Engineer: The target is bacterial ribonuclease HI.

Target sequence: MASTPNSVTLYTDGACSMNPGPGGYGAVILYGDGRREELSAGYKMTTNNRMEIMGAIAALSHLQEPSQVLLYTDSRYMVDAMSKGWAKKWKANGWQRNAKEKAKNPDLWETMLTLCEKHQVTFQWVKAHAGNKENERCDRLAVAAYQNNPNLVDEGFGKF

Starting binder sequence: EVEELSGPYSLTITASETKDGLLRINVQITLDGKTSEYTEEVKKAKSPNGKFRVDIRIDGKKLKVYPFPPARLLQ

Here is the predicted structure of the unmutated complex.
Amino acid sequence: MASTPNSVTLYTDGACSMNPGPGGYGAVILYGDGRREELSAGYKMTTNNRMEIMGAIAALSHLQEPSQVLLYTDSRYMVDAMSKGWAKKWKANGWQRNAKEKAKNPDLWETMLTLCEKHQVTFQWVKAHAGNKENERCDRLAVAAYQNNPNLVDEGFGKF
Amino acid sequence: EVEELSGPYSLTITASETKDGLLRINVQITLDGKTSEYTEEVKKAKSPNGKFRVDIRIDGKKLKVYPFPPARLLQ
């Protein structure tokens, strides 16, 4: 008997001082039963794009059951990579973007693609700082995380 | 046997690392207009199946909190 998928709405955002530098992410998870959960973490040394991807990974990893997910982000980089099939293409080509250059952040994209096998995820772009309250909350969480507690280590920073 | 906390609540989970290398999980929960705060410090998960949960007791019911990986994206 097939299980009934859970419907979840995610908002995620990443931020990074100096880029590279201290960074963080914030995520908001809206469940169908009215629960609202927020995630936040701060890192010693990372990049803005890595924090954007890590925020989505954290939110998706936090989901305890396979879910149908609508994910909002202001990261065009992440939306394009997932919606236009770039991350899948990079993986299929051994993480090459073209003949001369490797795709950046293959560690994070590998994880993201695995999570998207477990969950049905639709990525939707939203304009930053344009009145979307949940996107703005994610930004505040991300900035507060690296301003207050930038103590976690991004193990993949500088390796790819 | 402890009943799980149910109904609409708002939860904020912040992960950080202590000087001793522990994962610090701070949880703020708003339920029925009241906000409470809890802090747990746990060893980072190191097992290949390393998923763990912190159960927090609120008014005689439990809230399951699944710590998210702080730097490792998935194990």

Analyst: Every structure and binding effect here is predicted; none is measured.

Engineer: In what direction, if any, do the binder edits Pro8→Tyr and Phe68→Lys move binding?

Analyst: Sharply downward, by prediction. In the starting binder, Pro8 only grazes the target's Gly34 and Arg35, while Phe68 rests against its Tyr25, Leu39, Ser40 and Ala41. The edited design has no reliable bound position. Replacing a packed aromatic ring with a charge is the likelier cause, though the two edits are not separated.

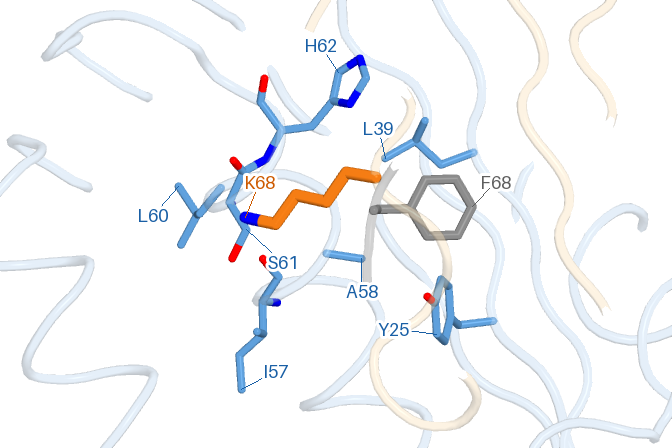
Phe68→Lys on the earlier pose, with the old side chain gray, the new one orange, and target residues including Tyr25, Leu39 and Ile57 blue. Throughout, dashed lines are the polar contacts of just the one model drawn; the text counts only contacts that most of the models share.

Engineer: Do Thr12→Gly and Leu74→Ala leave the target bound more firmly?

Analyst: No, far less firmly in the prediction, with no clear docking arrangement. The binder's Thr12 lies against target Glu38 and hydrogen-bonds to it, whereas its Leu74 has no lasting contact. Glycine removes the threonine side chain and may also loosen the binder's first strand, which pairs with a target strand.

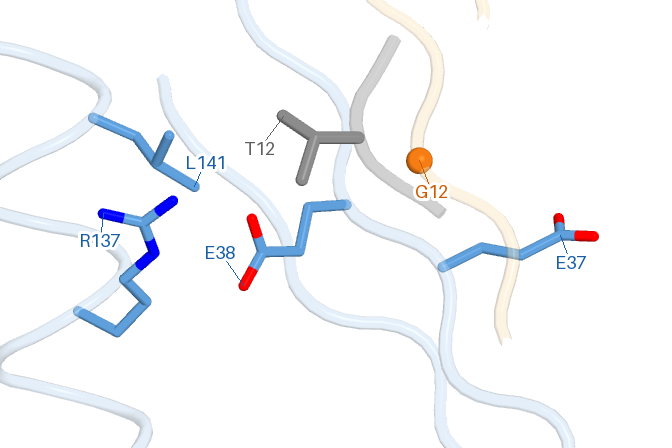
Thr12→Gly on the earlier pose, near target Glu37, Glu38, Arg137 and Leu141.

Engineer: With Gly7→Asp and Ala71→Pro, does the binder become less sticky?

Analyst: Yes, much less sticky as modelled, and its placement becomes uncertain. Binder Gly7 only brushes target Arg35, and binder Ala71 has no steady partner, so contacts explain little. Losing glycine or adding proline restricts backbone shape, which might distort either loop.

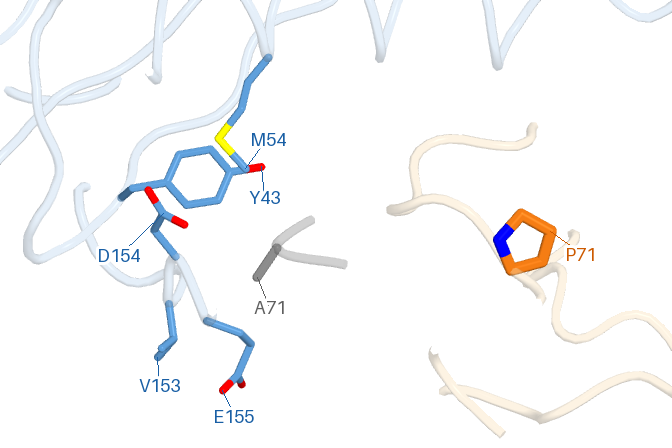
Ala71→Pro on the earlier pose, near target Tyr43, Met54 and Glu155.

Engineer: Is the design with Tyr9→Met and Thr14→Val worth synthesizing for tighter binding?

Analyst: No, it is predicted to bind far worse, without a dependable pose. The binder's Tyr9 lies against target Arg35 and Glu37, hydrogen-bonds to Glu37 and pairs its backbone with Arg36. Binder Thr14 touches target Ser40. Methionine has neither ring nor hydroxyl, which plausibly matters, but valine may share the blame.

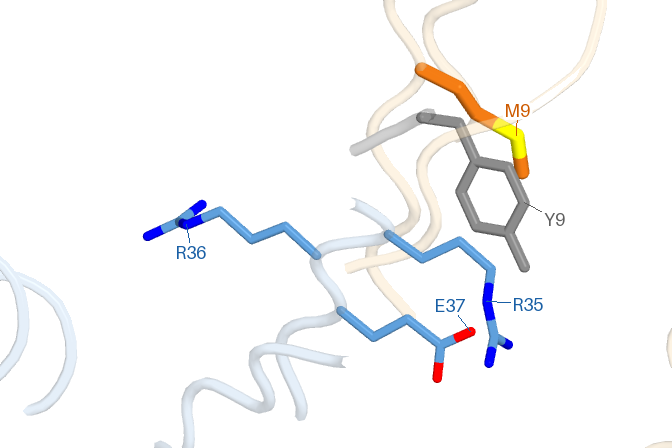
Tyr9→Met on the earlier pose, beside target Arg35, Arg36 and Glu37.

Engineer: Is the binder improved by Ile13→Phe and Ala71→Arg?

Analyst: It appears not; computed binding worsens greatly and no convincing complex forms. Binder Ile13 makes backbone hydrogen bonds with target Glu38 and Ser40 and sits against Leu39. A bulky ring may crowd that pairing, although arginine at the previously unengaged binder position 71 could also hurt.

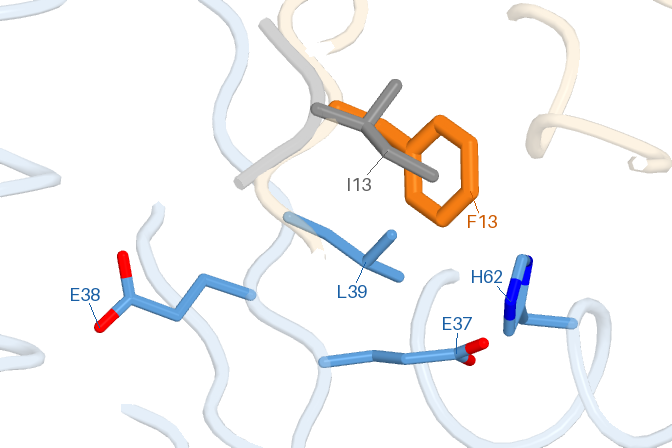
Ile13→Phe beside target Glu37, Glu38, Leu39 and His62.

Engineer: Would Thr12→Lys alone strengthen the binder's grip?

Analyst: No, it greatly weakens the predicted grip. Lysine might seem a natural partner for target Glu38, yet the binder can no longer be placed reliably. Threonine's short, strand-favoring side chain and its hydrogen bond to Glu38 probably matter more than opposite charge. The starting design remains the running best.

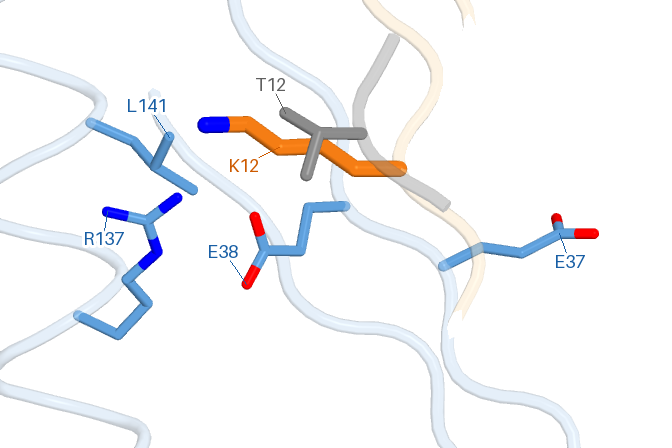
Thr12→Lys on the earlier pose, near target Glu38, Arg137 and Leu141.

Engineer: Which way, if any, does Glu17→Ala move binding?

Analyst: Upward in the prediction, making this the running best. The binder's Glu17 rests against target Asn151; alanine keeps that contact and adds a backbone hydrogen bond to it. Shedding the long, charged side chain may let the backbone settle closer.

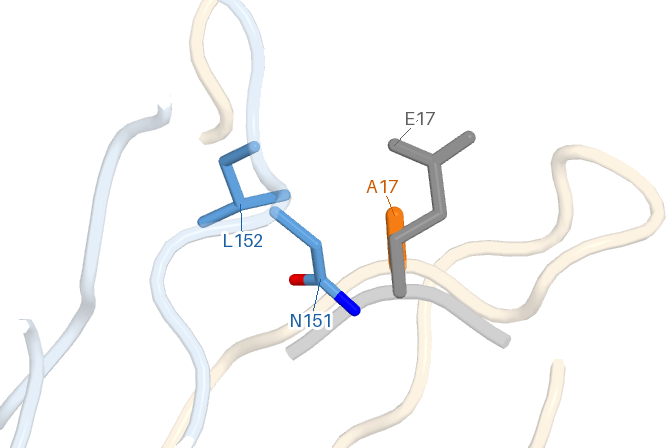
Glu17→Ala beside target Asn151 and Leu152.

Engineer: Does adding Pro70→Tyr hold the target more firmly than the running best does?

Analyst: No, less firmly as computed, so proline stays. Binder Pro70 has no stable contact, while tyrosine reaches Thr111 on a target helix. The added contact does not explain the decline; proline may be useful for shaping its loop.

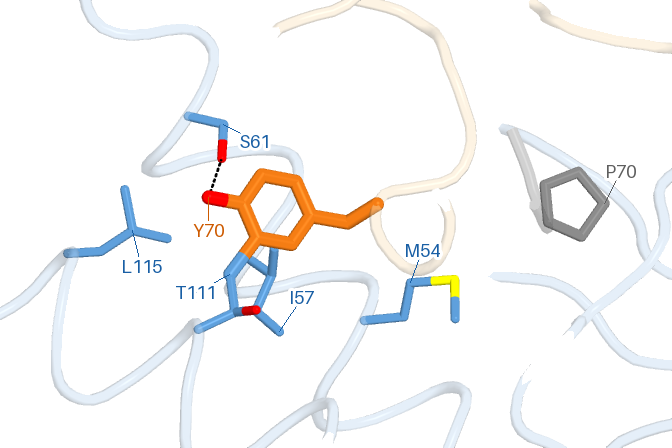
Pro70→Tyr near target Met54, Ile57 and Thr111, with the old binder laid onto the new pose.

Engineer: Does Gln75→Met make the binder less sticky?

Analyst: Yes, it is predicted to be less sticky, and the edit is dropped. The binder's terminal glutamine has no regular partner, and methionine merely skims target Asp107. Such a faint contact leaves the loss unexplained.

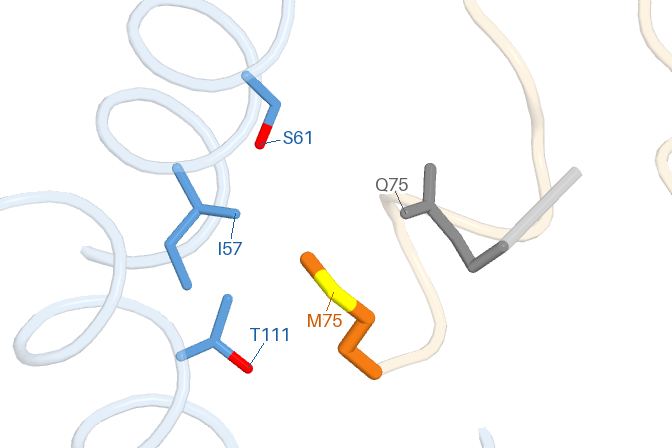
Gln75→Met with target Ile57, Ser61 and Thr111, the old binder laid onto the new pose.

Engineer: Is the Leu23→Glu design worth making if I want tighter binding?

Analyst: Probably not; predicted binding looks unchanged, so leucine stays. Either residue, on the binder's second strand, scarcely reaches target Leu152. Elsewhere, binder Thr14 gains a hydrogen bond to target Ser40 and binder Ala17 meets Leu152, but binder Tyr9 loses its backbone pairing with target Arg36. These shifts may cancel.

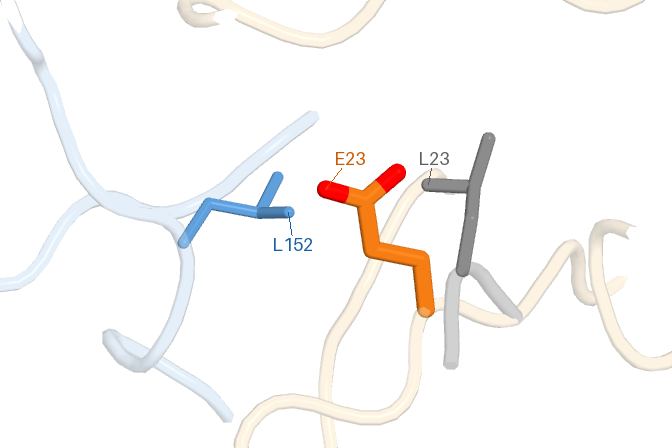
Leu23→Glu near target Leu152.

Engineer: Do Tyr66→Asn and Pro70→Asn improve the binder?

Analyst: It appears not; modelled binding worsens, and the pair is set aside. Binder position 66 trades packing against target Gln64 for a backbone hydrogen bond to His62. Binder position 70 has no steady contact either way. Losing proline's rigidity could again be the cost, but this pair cannot establish that.

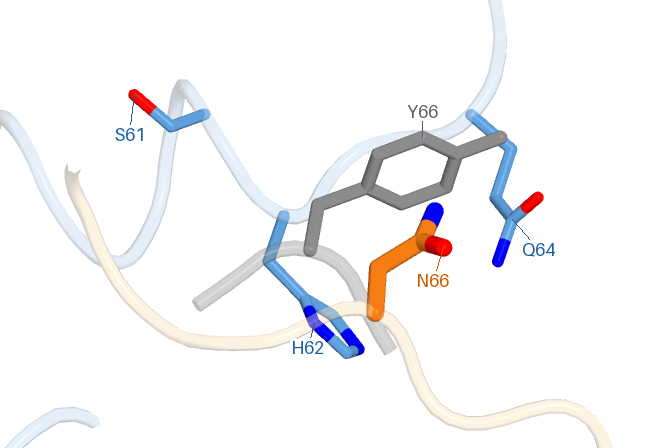
Tyr66→Asn beside target Ser61, His62 and Gln64.

Engineer: Would Ile13→Val with Ala15→Leu strengthen the grip?

Analyst: Yes, predicted binding strengthens, and both edits join the running best. Binder Val13 keeps the backbone bonds to target Glu38 and Ser40 and the contact with Leu39; binder Leu15 keeps the backbone bond to Ser40. The gains lie elsewhere: binder Glu4 hydrogen-bonds to target Gln64, while binder Pro8 and Tyr66 settle against target Gly34 and His62, respectively. Redistributing hydrophobic bulk along the strand may seat the binder better, though neither edit can be credited alone.

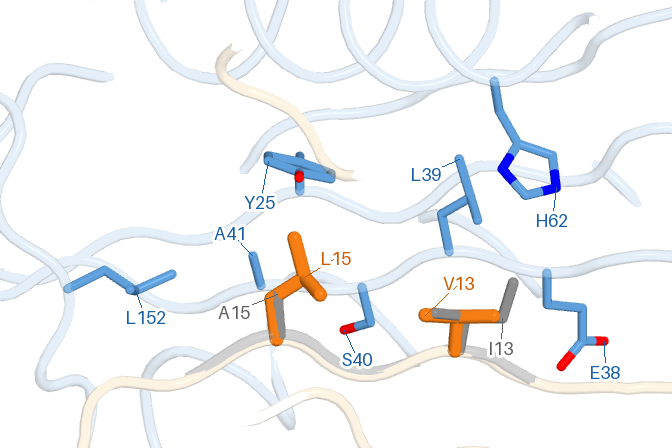
Ile13→Val and Ala15→Leu near target Tyr25, Glu38, Leu39 and Ser40.

Engineer: In what direction, if any, do Lys64→Arg and Tyr66→Asn move binding?

Analyst: Upward, as computed, so this becomes the running best. Binder Lys64 leans on target Gln64, whereas arginine makes a backbone hydrogen bond to it. Binder Asn66 gives up tyrosine's contact with Gln64 but still touches target His62, adding a backbone hydrogen bond there and a bond to the backbone of target Ser61. Binder Glu4 loses its bond to Gln64. A compact polar residue may suit this helix end, but Asn66 also appears in a losing pair, so its own contribution is uncertain.

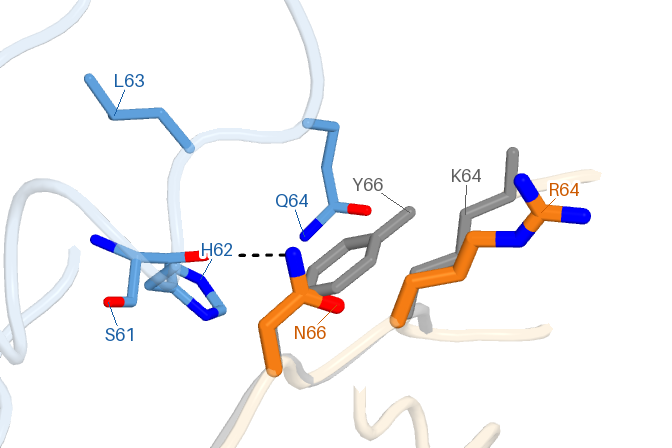
Tyr66→Asn and Lys64→Arg beside target Ser61, His62, Leu63 and Gln64.

Engineer: Do Ala17→Ile and Leu73→His leave the target more firmly bound?

Analyst: No, about as firmly in the prediction, and neither is kept. Binder Ile17 retains the backbone bond to target Asn151 while its packing shifts to Leu152. Binder position 73 stays unengaged. Binder Ser10 loses contact with target Arg36, and binder Asn66 loses its backbone bond to target His62, at no evident net cost.

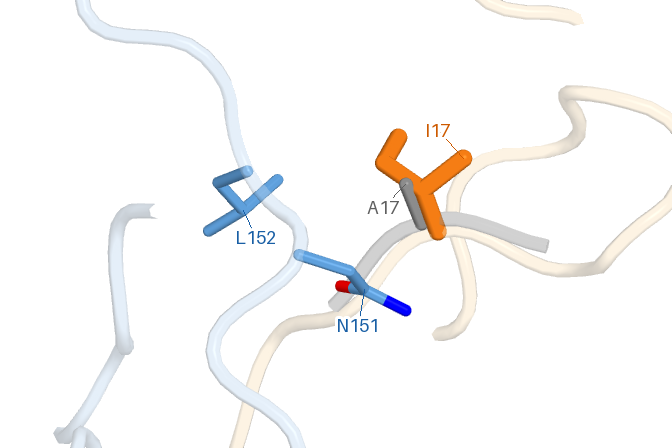
Ala17→Ile beside target Asn151 and Leu152.

Engineer: With Leu73→Pro, does the binder become less sticky?

Analyst: No, about equally sticky as modelled, so the running best stands. Neither residue holds a contact with the target, which may explain the tolerance. The backbone bond between binder Asn66 and target His62 again disappears, suggesting it is dispensable.

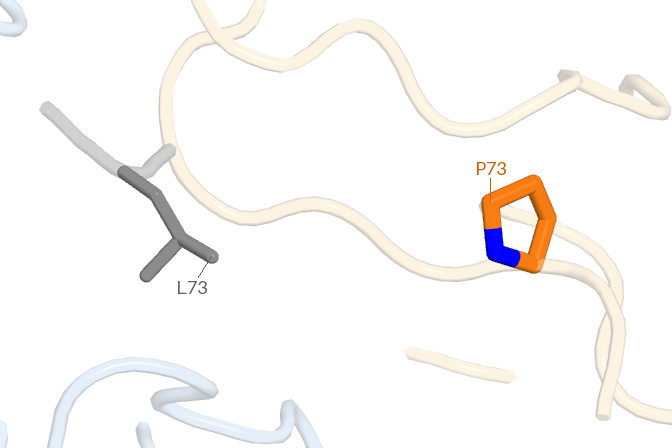
Leu73→Pro with the old binder laid onto the new pose and no target residue close enough to draw.

Engineer: Is a design with Leu15→Glu and Ala71→Ile worth synthesizing?

Analyst: No, it is expected to bind far worse. Binder Glu15 keeps the backbone bond to target Ser40, but Ile71 loses the contact that alanine now makes with target Glu155. Binder Ser10 and Val65 also part from target Arg36 and His62, respectively. A charge may be poorly accommodated at binder position 15, or isoleucine may displace its loop.

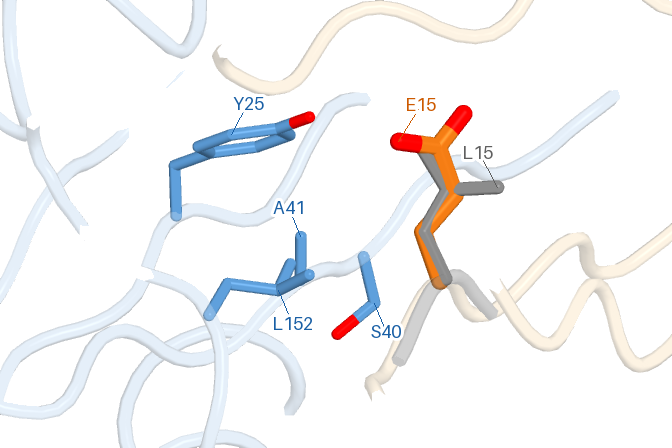
Leu15→Glu near target Tyr25, Ser40, Ala41 and Leu152.

Engineer: Is the binder improved by Pro8→Gln and Tyr9→Thr?

Analyst: It appears not; predicted binding falls steeply. Binder Gln8 hardly reaches target Gly34, where proline sits snugly. Binder Thr9 only brushes target Arg36, losing tyrosine's packing and hydrogen bonds. Binder Asn66 also leaves target Ser61 and His62 for a bond to Gln64, and a new bond from binder Thr14 to target Ser40 does not compensate. Both designs lacking Tyr9 fare badly, suggesting it is an anchor, although each carries another edit.

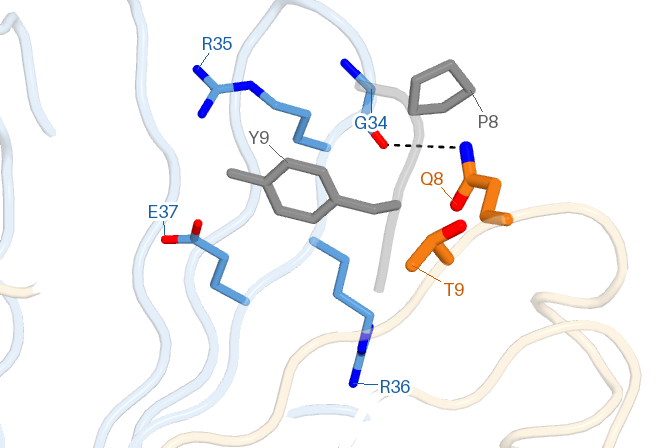
Tyr9→Thr and Pro8→Gln beside target Gly34, Arg35, Arg36 and Glu37.

Engineer: Would Asn66→Ser with Gln75→Leu strengthen the grip?

Analyst: No, computed binding stays roughly where it is, and neither edit is kept. Binder Ser66 preserves the packing and backbone bond with target His62, and hydrogen-bonds to Gln64 instead of Ser61. Binder position 75 still has no steady partner. One small polar residue seems able to replace another at 66.

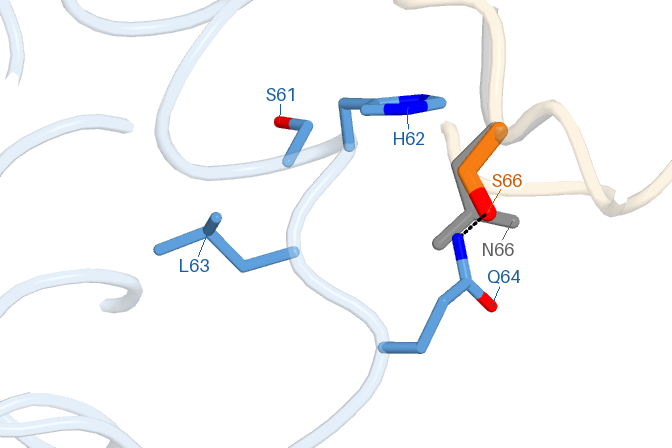
Asn66→Ser beside target Ser61, His62, Leu63 and Gln64.

Engineer: Which design is best overall?

Analyst: The one carrying Ile13→Val, Ala15→Leu, Glu17→Ala, Lys64→Arg and Tyr66→Asn. It is predicted to bind far better than the start, with a confidently modelled interface.

Final binder sequence: EVEELSGPYSLTVTLSATKDGLLRINVQITLDGKTSEYTEEVKKAKSPNGKFRVDIRIDGKKLRVNPFPPARLLQ

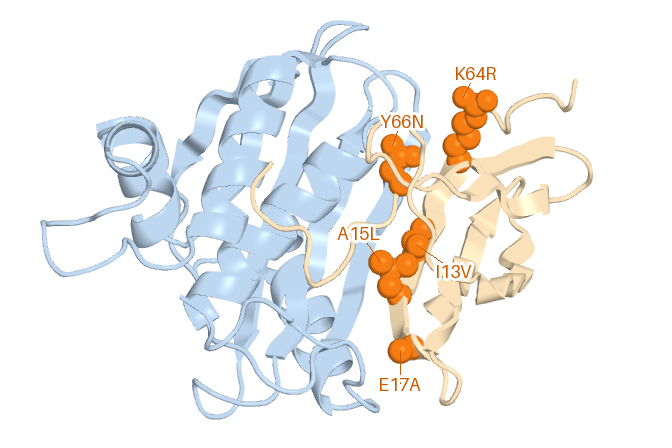
The whole final complex, with the target pale blue, the binder pale orange and side chains that differ from the start as orange spheres.

Engineer: What does this target want from a binder?

Analyst: The predictions favor a strand whose residues 9, 11, 13 and 15 pair backbone to backbone with target Arg36, Glu38 and Ser40. Along that binder strand, they favor tyrosine at 9, threonine at 12, the hydrophobic combination of Val13 and Leu15, and an uncharged residue such as alanine at 17, beside target Asn151.

At a second patch, binder Arg64, Val65 and a small polar residue at 66 meet target Ser61, His62 and Gln64. The binder's Phe68 supplies a hydrophobic ring, which in the final design lies against a different surface than at the start: target Met54, Ile57 and Ala58.

The predictions argue against lysine at binder position 12 and against replacing Pro70. On the weaker evidence of paired edits, they also disfavor losing Tyr9, glycine at 12, a ring at 13, glutamate at 15, lysine at 68 and replacing Ala71. The edits at the binder's peripheral positions 23, 73 and 75 bring no predicted gain.